Side-chain preferences of a nanobody directed at Gp38

The surface of protein Gp38 that this nanobody covers is a set of β-strands bordered by loops, where aliphatic and aromatic side chains lie among serines, histidines and a glutamate. All structures and changes in binding described here come from computation, and none has been observed experimentally.

Target sequence: MAGWVAGRMANAISIYANGGWFGIPNGWVADSCGIVSVHAEAVGGGGDLDAELYVNGTLESGHHAGNAGSWGASSLVGAGATVSFSIGKGSLNHFQFRRMQ

Starting nanobody: QVQLVESGGGMVQPGGSLRLSCAASGFTFSSYFMSWVRRAPGKGPEWVSTIDGRTGTTSYADSVKGRFTISRDNAKNTLYLQMNSLKPEDTALYYCTALEYPYGTYVQNIRHYWGQGTQVTVSS

Predicted structure:
């Protein structure tokens, strides 16, 4: 709960997390409430990108386009959630988690 | 700059309904992942529901599936949580949150905004 005082003057508190992100395997089960982040890019930078983020087997976000460059998604998930990604075309840049305090 | 203001909380009996609202300003609403998170007395944060601002794709915690519906009105820059069939275990302070889309190869400095919360109390 720390850090929720001064930010309310702007009616928002930015929780800046310089550390605490760690790489997770595909299909990882979250051990706490936290943030999952995925980022992928097209092969060759301008080709097709076909990428999706799933939470508990349900599509959370996805991108399916030519001339795509890159795409990313993040979501807040609860303890016990299974997080996974699918890349049909493209390369994974990161799949990481940060626990919410 | 960024503001998230929750409203619509209150006291209801089990089986009742409430609709929470979150008025957002200071950012492009459709470029964020918007979520509801709740904190019951003495407990840590519990994720409730998320909507992807870019696509409208929704997701829910198992404990609220079928009873709660997340939605949004982009023109009003407002997020909603319709809560039906409320149970005593839904009692909590409910927060609206906004999570930045990761635009780069590295995950550092993703901003995550929280409102002050609105209290929901379900008691017999």
């Amino acid at each position: 709960m720390a850090g929720w005082v001064a930010g309310r003057m702007a009616n928002a508190i930015s929780i800046y997390a310089n550390g605490g992100w760690f790489g997770i395997p595909n299909g990882w089960v979250a051990d706490s409430c936290g943030i999952v982040s995925v980022h992928a890019e097209a092969v060759g930078g301008g080709g097709d990108l076909d990428a999706e983020l799933y939470v508990n087997g349900t599509l959370e976000s996805g991108h399916h386009a030519g001339n795509a460059g890159s795409w990313g998604a993040s979501s807040l998930v609860g303890a016990g959630a299974t997080v996974s990604f699918s890349i049909g075309k493209g390369s994974l840049n990161h799949f990481q988690f940060r626990r919410m305090q | 700059q960024v503001q998230l203001v929750e409203s619509g909380g209150g006291m209801v009996q089990p089986g009742g309904s409430l609709r929470l609202s979150c008025a957002a300003s200071g950012f492009t609403f459709s470029s964020y992942f918007m979520s509801w998170v709740r904190r019951a007395p003495g407990k840590g944060p519990e994720w409730v529901s998320t909507i992807d601002g870019r696509t409208g794709t929704t997701s829910y915690a198992d404990s609220v599936k079928g009873r709660f519906t997340i939605s949004r009105d982009n023109a009003k820059n407002t997020l909603y949580l319709q809560m039906n069939s409320l149970k005593p275990e839904d009692t909590a302070l409910y927060y609206c949150t906004a999570l930045e889309y990761p635009y780069g190869t590295y995950v550092q400095n993703i901003r995550h905004y929280w409102g002050q919360g609105t209290q929901v109390t379900v008691s017999s």

Numbering runs sequentially along each chain, without an antibody scheme, and residues belong to the nanobody unless assigned to the target. Initially, CDR3 stretches across target Trp21, Ile35, Ser74 and His94, CDR2 meets target Glu60 and Ser61, and the framework covers target Leu76 and Met100. Each mutant is made from, and compared with, the best design so far, called the incumbent.

Thr50→Tyr and Arg54→Asn alter CDR2, where the threonine grazes target Glu60, Ser75 and Leu76 and the arginine hydrogen-bonds to the backbone of target Gly72. Predicted binding is far weaker than the incumbent's. No reliable pose emerges, so crowding by the tyrosine and loss of the hydrogen bond remain conjectures.

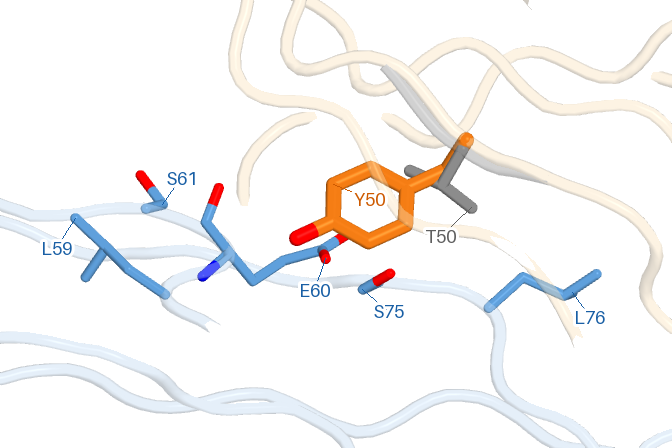
Thr50→Tyr overlaid on the earlier pose, with the old side chain gray, the new one orange, and target Glu60, Ser75 and Leu76 blue. Each close-up shows one of several predicted models, with close polar atoms joined by dashes; only those that persist from model to model count as bonds in the text.

Leu99→Phe and Ile110→Gly replace CDR3 residues that rest, respectively, on target Ile35, Ser74 and Ser75 and on target Trp21. This mutant is expected to bind much less avidly than the incumbent. Its placement is uncertain, but glycine has no side chain to cover a tryptophan ring, which may contribute.

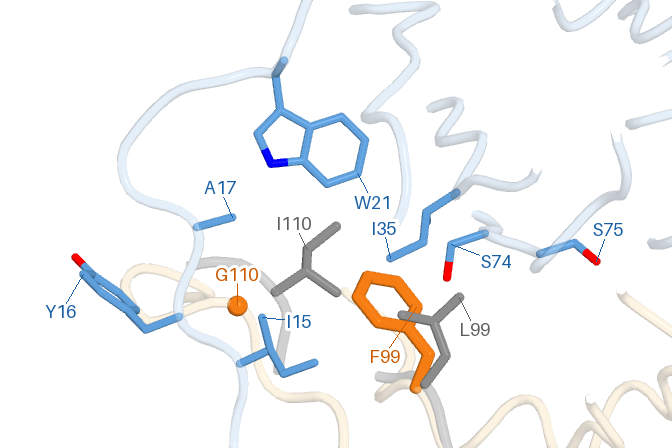
Leu99→Phe and Ile110→Gly overlaid on the earlier pose, near target Trp21 and Ile35.

Glu100→Pro and Thr105→Ser affect residues whose backbones hydrogen-bond to target Ser74 and His94, respectively; the threonine also touches target Asn93. Against the incumbent, the pair is predicted to make a poorer binder. The complex cannot be modelled confidently, though proline, rigid and lacking an amide hydrogen, could distort the loop.

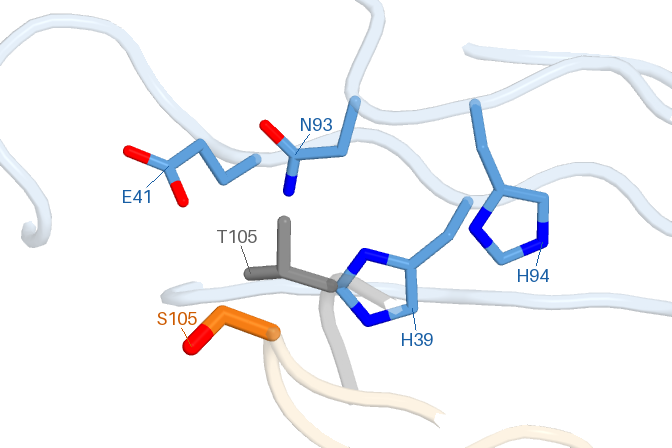
Thr105→Ser overlaid on the earlier pose, near target Asn93 and His94.

Asp52→Asn and Gly104→Ser change an aspartate hydrogen-bonded to target Ser61 and a glycine that brushes target His39 and His94. Modelled binding is stronger, and this mutant becomes the incumbent. Asn52 only skims target Glu60, and Ser104 target His39. Val37 gains target Met100, while Trp47 and Arg54 lose hydrogen bonds and Thr57 leaves target Glu60. These contacts hardly explain the gain, although removing a negative charge near that glutamate may relieve repulsion.

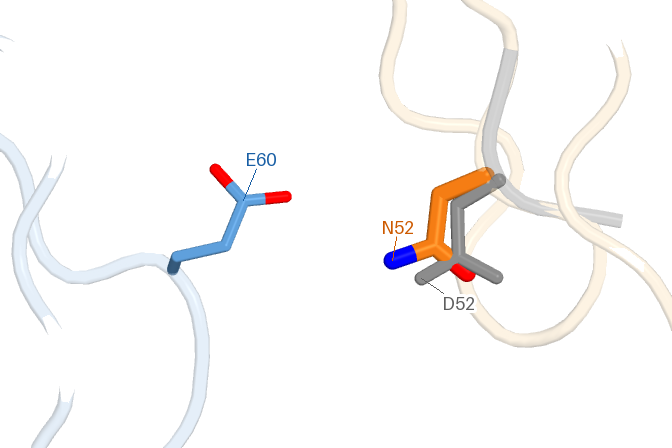
Asp52→Asn beside target Glu60, with the old binder overlaid on the new pose.

Leu99→Tyr and Thr105→Tyr replace a leucine now lying against target Ile35, Ser75 and Leu76 and a threonine now just reaching target His39 and His94. The mutant is predicted to bind less avidly than the incumbent. Tyr99 exchanges target Ser75 for Met100, while Tyr105 meets target Asn93 and makes a backbone hydrogen bond to target His94. The cost may lie in placing the Tyr99 hydroxyl among nonpolar groups.

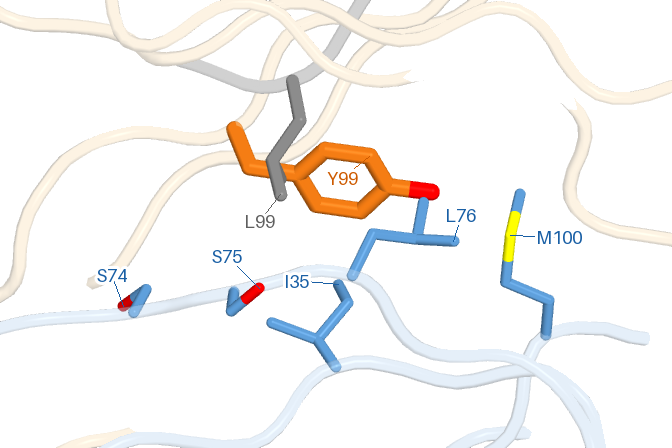
Leu99→Tyr among target Ile35, Leu76 and Met100.

Leu99→Gln and Thr105→His start from those same residues and contacts. They are predicted to leave the nanobody a much poorer binder than the incumbent. No dependable structure results, but a polar amide would plausibly be a poor partner for target Ile35 and Leu76.

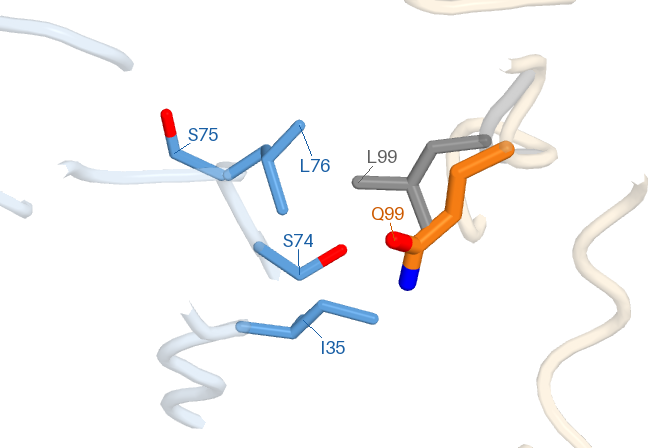
Leu99→Gln overlaid on the earlier pose, near target Ile35 and Leu76.

Val107→Leu and Ile110→Gly change two residues that lean on target Trp21; the valine also hydrogen-bonds to it through the backbone and touches target His94. Computed binding is far weaker than the incumbent's. The pose is unresolved, but a second large loss involving Gly110 suggests that the isoleucine side chain matters.

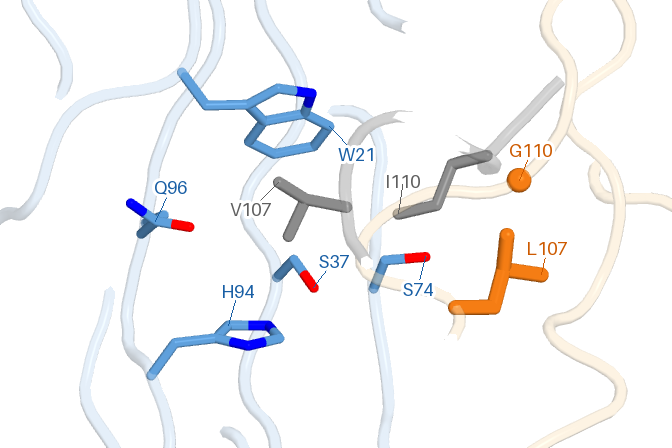
Val107→Leu and Ile110→Gly overlaid on the earlier pose, near target Trp21 and His94.

Val107→Leu is next paired with Tyr113→Ile, at a position with no persistent target contact. This mutant is expected to bind less avidly than the incumbent. Leu107 touches target Trp21, His94 and Gln96 but lacks the backbone hydrogen bond, and Ile113 finds no partner. The longer side chain at 107 may hold the backbone away from the target.

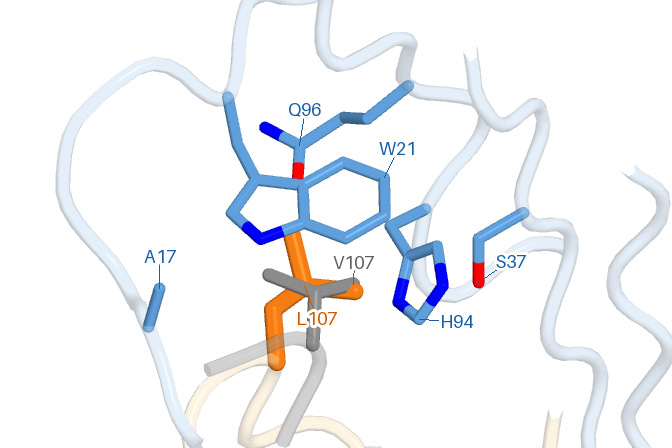
Val107→Leu among target Trp21, His94 and Gln96.

Leu99→Phe and Ile110→Leu alter the contacts with target Ile35, Ser75 and Leu76 and with target Trp21, respectively. They are predicted to leave binding about unchanged, and the incumbent stays. Phe99 meets target Ile35, Leu76 and Met100, Leu110 only grazes target Trp21 and Arg98, and Arg54 recovers its hydrogen bond. Phenylalanine thus appears tolerable, which points to Gly110 as the likelier problem in their earlier pairing.

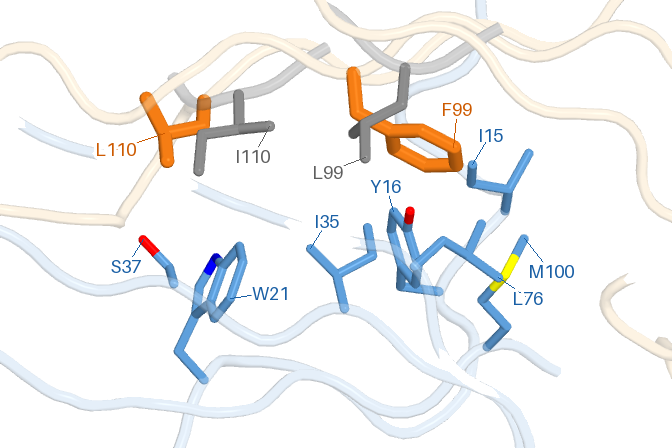
Leu99→Phe and Ile110→Leu with target Trp21, Ile35, Leu76 and Met100.

Thr57→Arg and Thr105→Asn replace one threonine without a steady partner and another in light contact with target His39 and His94. Predicted binding is stronger, and both mutations are carried forward. Arg57 merely brushes target Leu59, and Asn105 target His39, but the nanobody shifts so that His112 hydrogen-bonds to target Tyr16 and Trp114 meets target Ile15. The benefit may therefore be indirect.

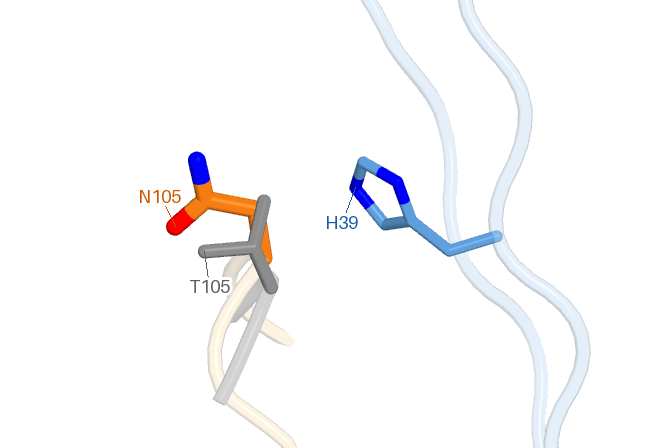
Thr105→Asn beside target His39.

Ser35→Asp and Arg57→Trp change residues that lightly touch target Leu76 and Leu59, respectively. The mutant is expected to bind far less avidly than the incumbent. It cannot be placed reliably; burying a carboxylate beside target Leu76 could be costly, as could the bulk of tryptophan.

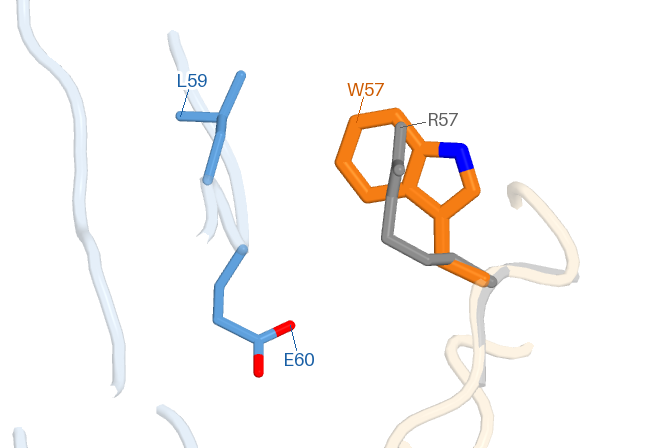
Arg57→Trp overlaid on the earlier pose, near target Leu59 and Glu60.

Phe33→Arg and Leu99→Val replace two residues lying over target Ser74 and Ser75, the leucine also reaching target Ile35 and Leu76. Against the incumbent, they are predicted to give a poorer binder. Arg33 forms a salt bridge with target Glu60, but Val99 retains only target Ile35, and a shift in pose undoes the recent gains of His112 and Trp114. Lost packing seems to outweigh the new charge pair.

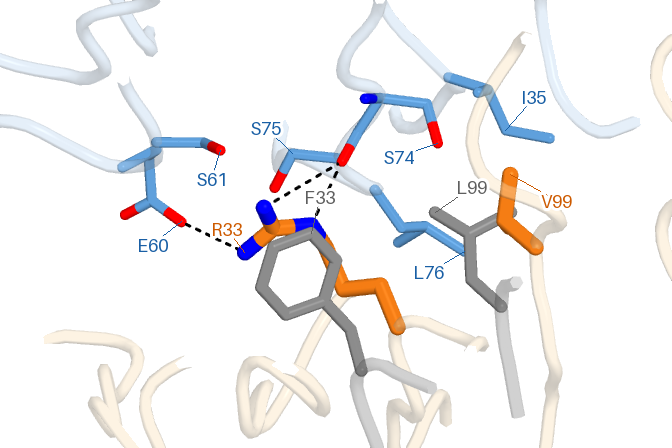
Phe33→Arg and Leu99→Val with target Ile35, Glu60 and Ser75.

Asn52→Arg and His112→Leu change an asparagine at the edge of target Glu60 and a histidine that hydrogen-bonds to target Tyr16 and touches target Ile35. Modelled binding is stronger, making this the incumbent. Arg52 forms a salt bridge with target Glu60, and Leu112 settles among target Ile15, Ile35 and Met100. In the shifted pose, Asn105 hydrogen-bonds to target Ser70, while Phe33 and Leu99 leave target Ser74. Both charge pairing and nonpolar burial plausibly help, and their shares cannot be separated.

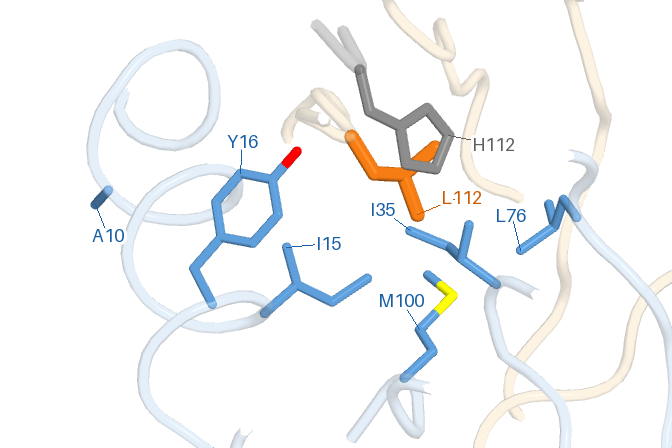
His112→Leu among target Ile15, Tyr16, Ile35 and Met100.

Arg52→Asp and Ile110→Ala replace that salt-bridging arginine and an isoleucine resting on target Trp21 and Ile35. The mutant is expected to bind much less avidly than the incumbent. Asp52 has no lasting contact, and Ala110 only skims target Ile13, Ile15 and Ser74. As the pose moves, Asn105 loses its hydrogen bond to target Ser70 and Val107 its packing against target Trp21. Repulsion from target Glu60 and reduced nonpolar cover are both reasonable explanations.

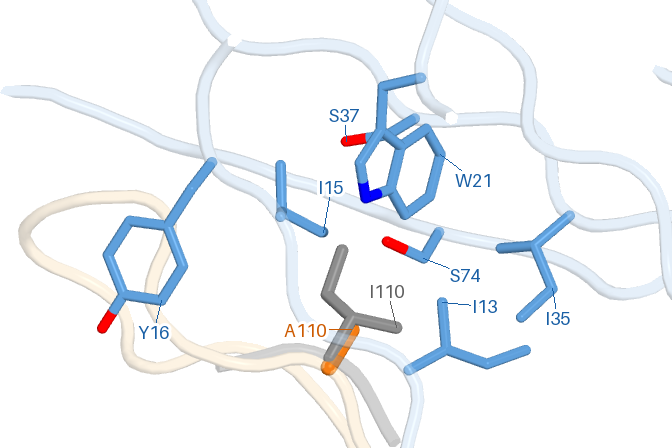
Ile110→Ala with target Ile13, Ile15, Trp21 and Ile35.

Phe33→His and Arg57→Thr change a ring lying on target Ser75 and an arginine that by now also pairs with target Glu60. Binding is predicted to remain about the same, and the incumbent is retained. His33 grazes target Glu60 and Ser74, and Thr57 makes no stable contact. The second salt bridge may be dispensable while Arg52 is present.

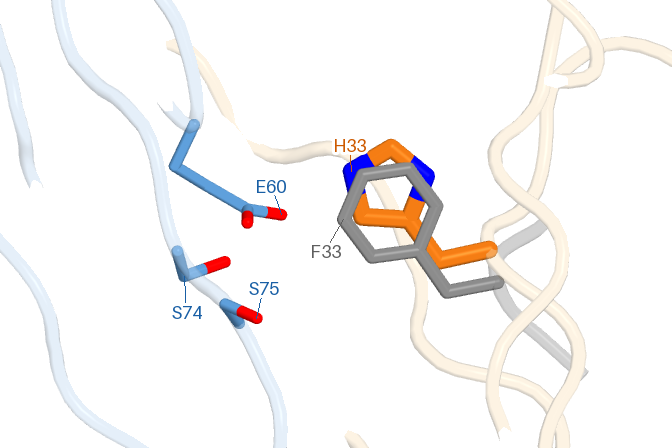
Phe33→His near target Glu60, Ser74 and Ser75.

Asn105→Leu and Tyr113→Trp replace an asparagine hydrogen-bonded to target His39 and Ser70 and a tyrosine resting on target Ala12. Computed binding is stronger, and both mutations are kept. Leu105 preserves the backbone hydrogen bond to target His39 and lies against target His39, Ser70 and Trp71. Trp113 stays on target Ala12, and Gln116 gains target Arg8. Broader packing probably more than repays the lost hydrogen bond to the serine, though neither mutation is tested alone.

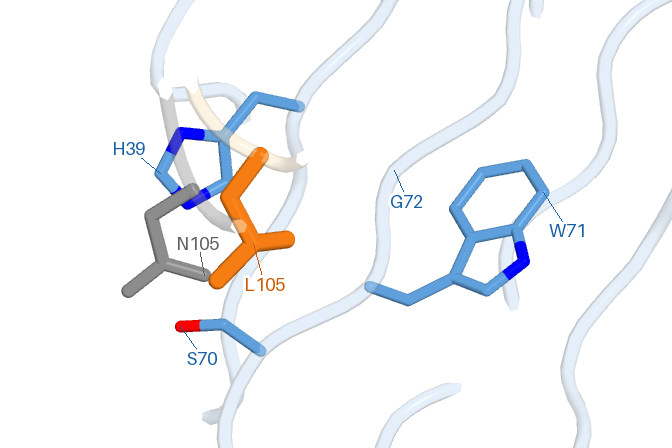
Asn105→Leu with target His39, Ser70 and Trp71.

Leu99→Gly and Ile110→Asp change the leucine on target Ile35 and Ser75 and the isoleucine on target Trp21. This mutant is expected to bind far less avidly than the incumbent. Gly99 holds no contact and Asp110 scarcely reaches target Tyr16. The nanobody shifts, breaking the Arg57 salt bridge and the backbone pairing of Pro102 with target Ser74, which suggests that the two aliphatic side chains help position the wider interface.

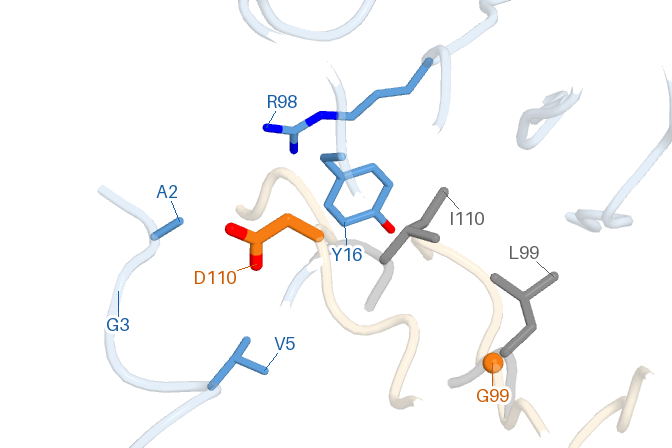
Ile110→Asp and Leu99→Gly with target Tyr16 and Arg98, the old binder overlaid on the new pose.

Ser35→Lys and Trp113→Gln replace the serine bordering target Leu76 and the tryptophan on target Ala12. Against the incumbent, they are predicted to make a much poorer binder. No trustworthy pose is available, but the result resembles that with Asp35, suggesting that this site tolerates neither charge.

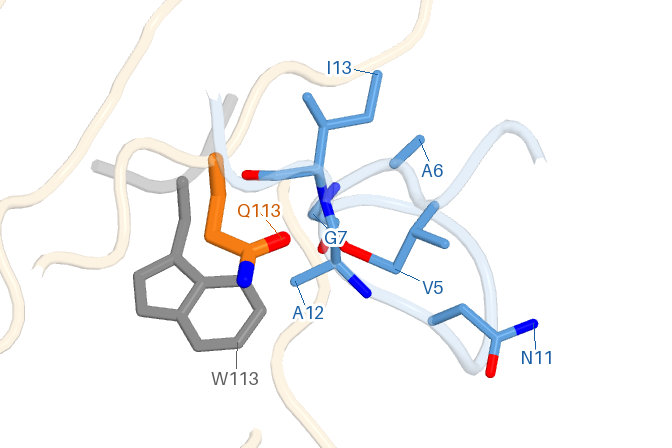
Trp113→Gln overlaid on the earlier pose, near target Asn11, Ala12 and Ile13.

The best design overall is the incumbent established by Asn105→Leu and Tyr113→Trp. Relative to the start, it carries Asp52→Arg, Thr57→Arg, Gly104→Ser, Thr105→Leu, His112→Leu and Tyr113→Trp, and it is predicted to bind far more strongly, through a confidently modelled interface.

Final nanobody: QVQLVESGGGMVQPGGSLRLSCAASGFTFSSYFMSWVRRAPGKGPEWVSTIRGRTGRTSYADSVKGRFTISRDNAKNTLYLQMNSLKPEDTALYYCTALEYPYSLYVQNIRLWWGQGTQVTVSS

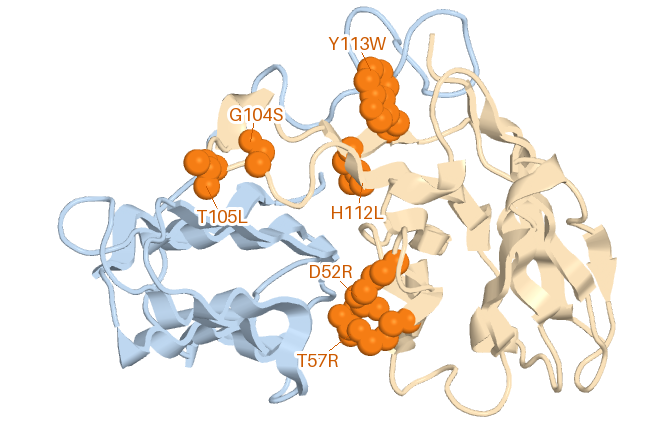
The final complex, with Gp38 pale blue, the nanobody pale orange, and side chains that differ from the start as orange spheres.

Because the mutations come in pairs, preferences at single positions are inferences. The predictions favor a largely nonpolar CDR3: leucine or perhaps phenylalanine at 99 against target Ile35, valine at 107 and isoleucine or perhaps leucine at 110 by target Trp21, and leucine at 112 against target Ile35 and Met100. They also favor Leu105 beside target His39 and Trp71, together with Trp113 on target Ala12. In the model, backbone hydrogen bonds from Pro102, Leu105 and Val107 secure the loop, while framework Val37, Pro45, Trp47 and Trp114 cover the patch around target Leu76 and Met100. Opposite target Glu60, the predictions favor arginine at 52, with another at 57 apparently optional. They disfavor aspartate at 52, either charge at 35, and small or polar side chains at 99 and 110.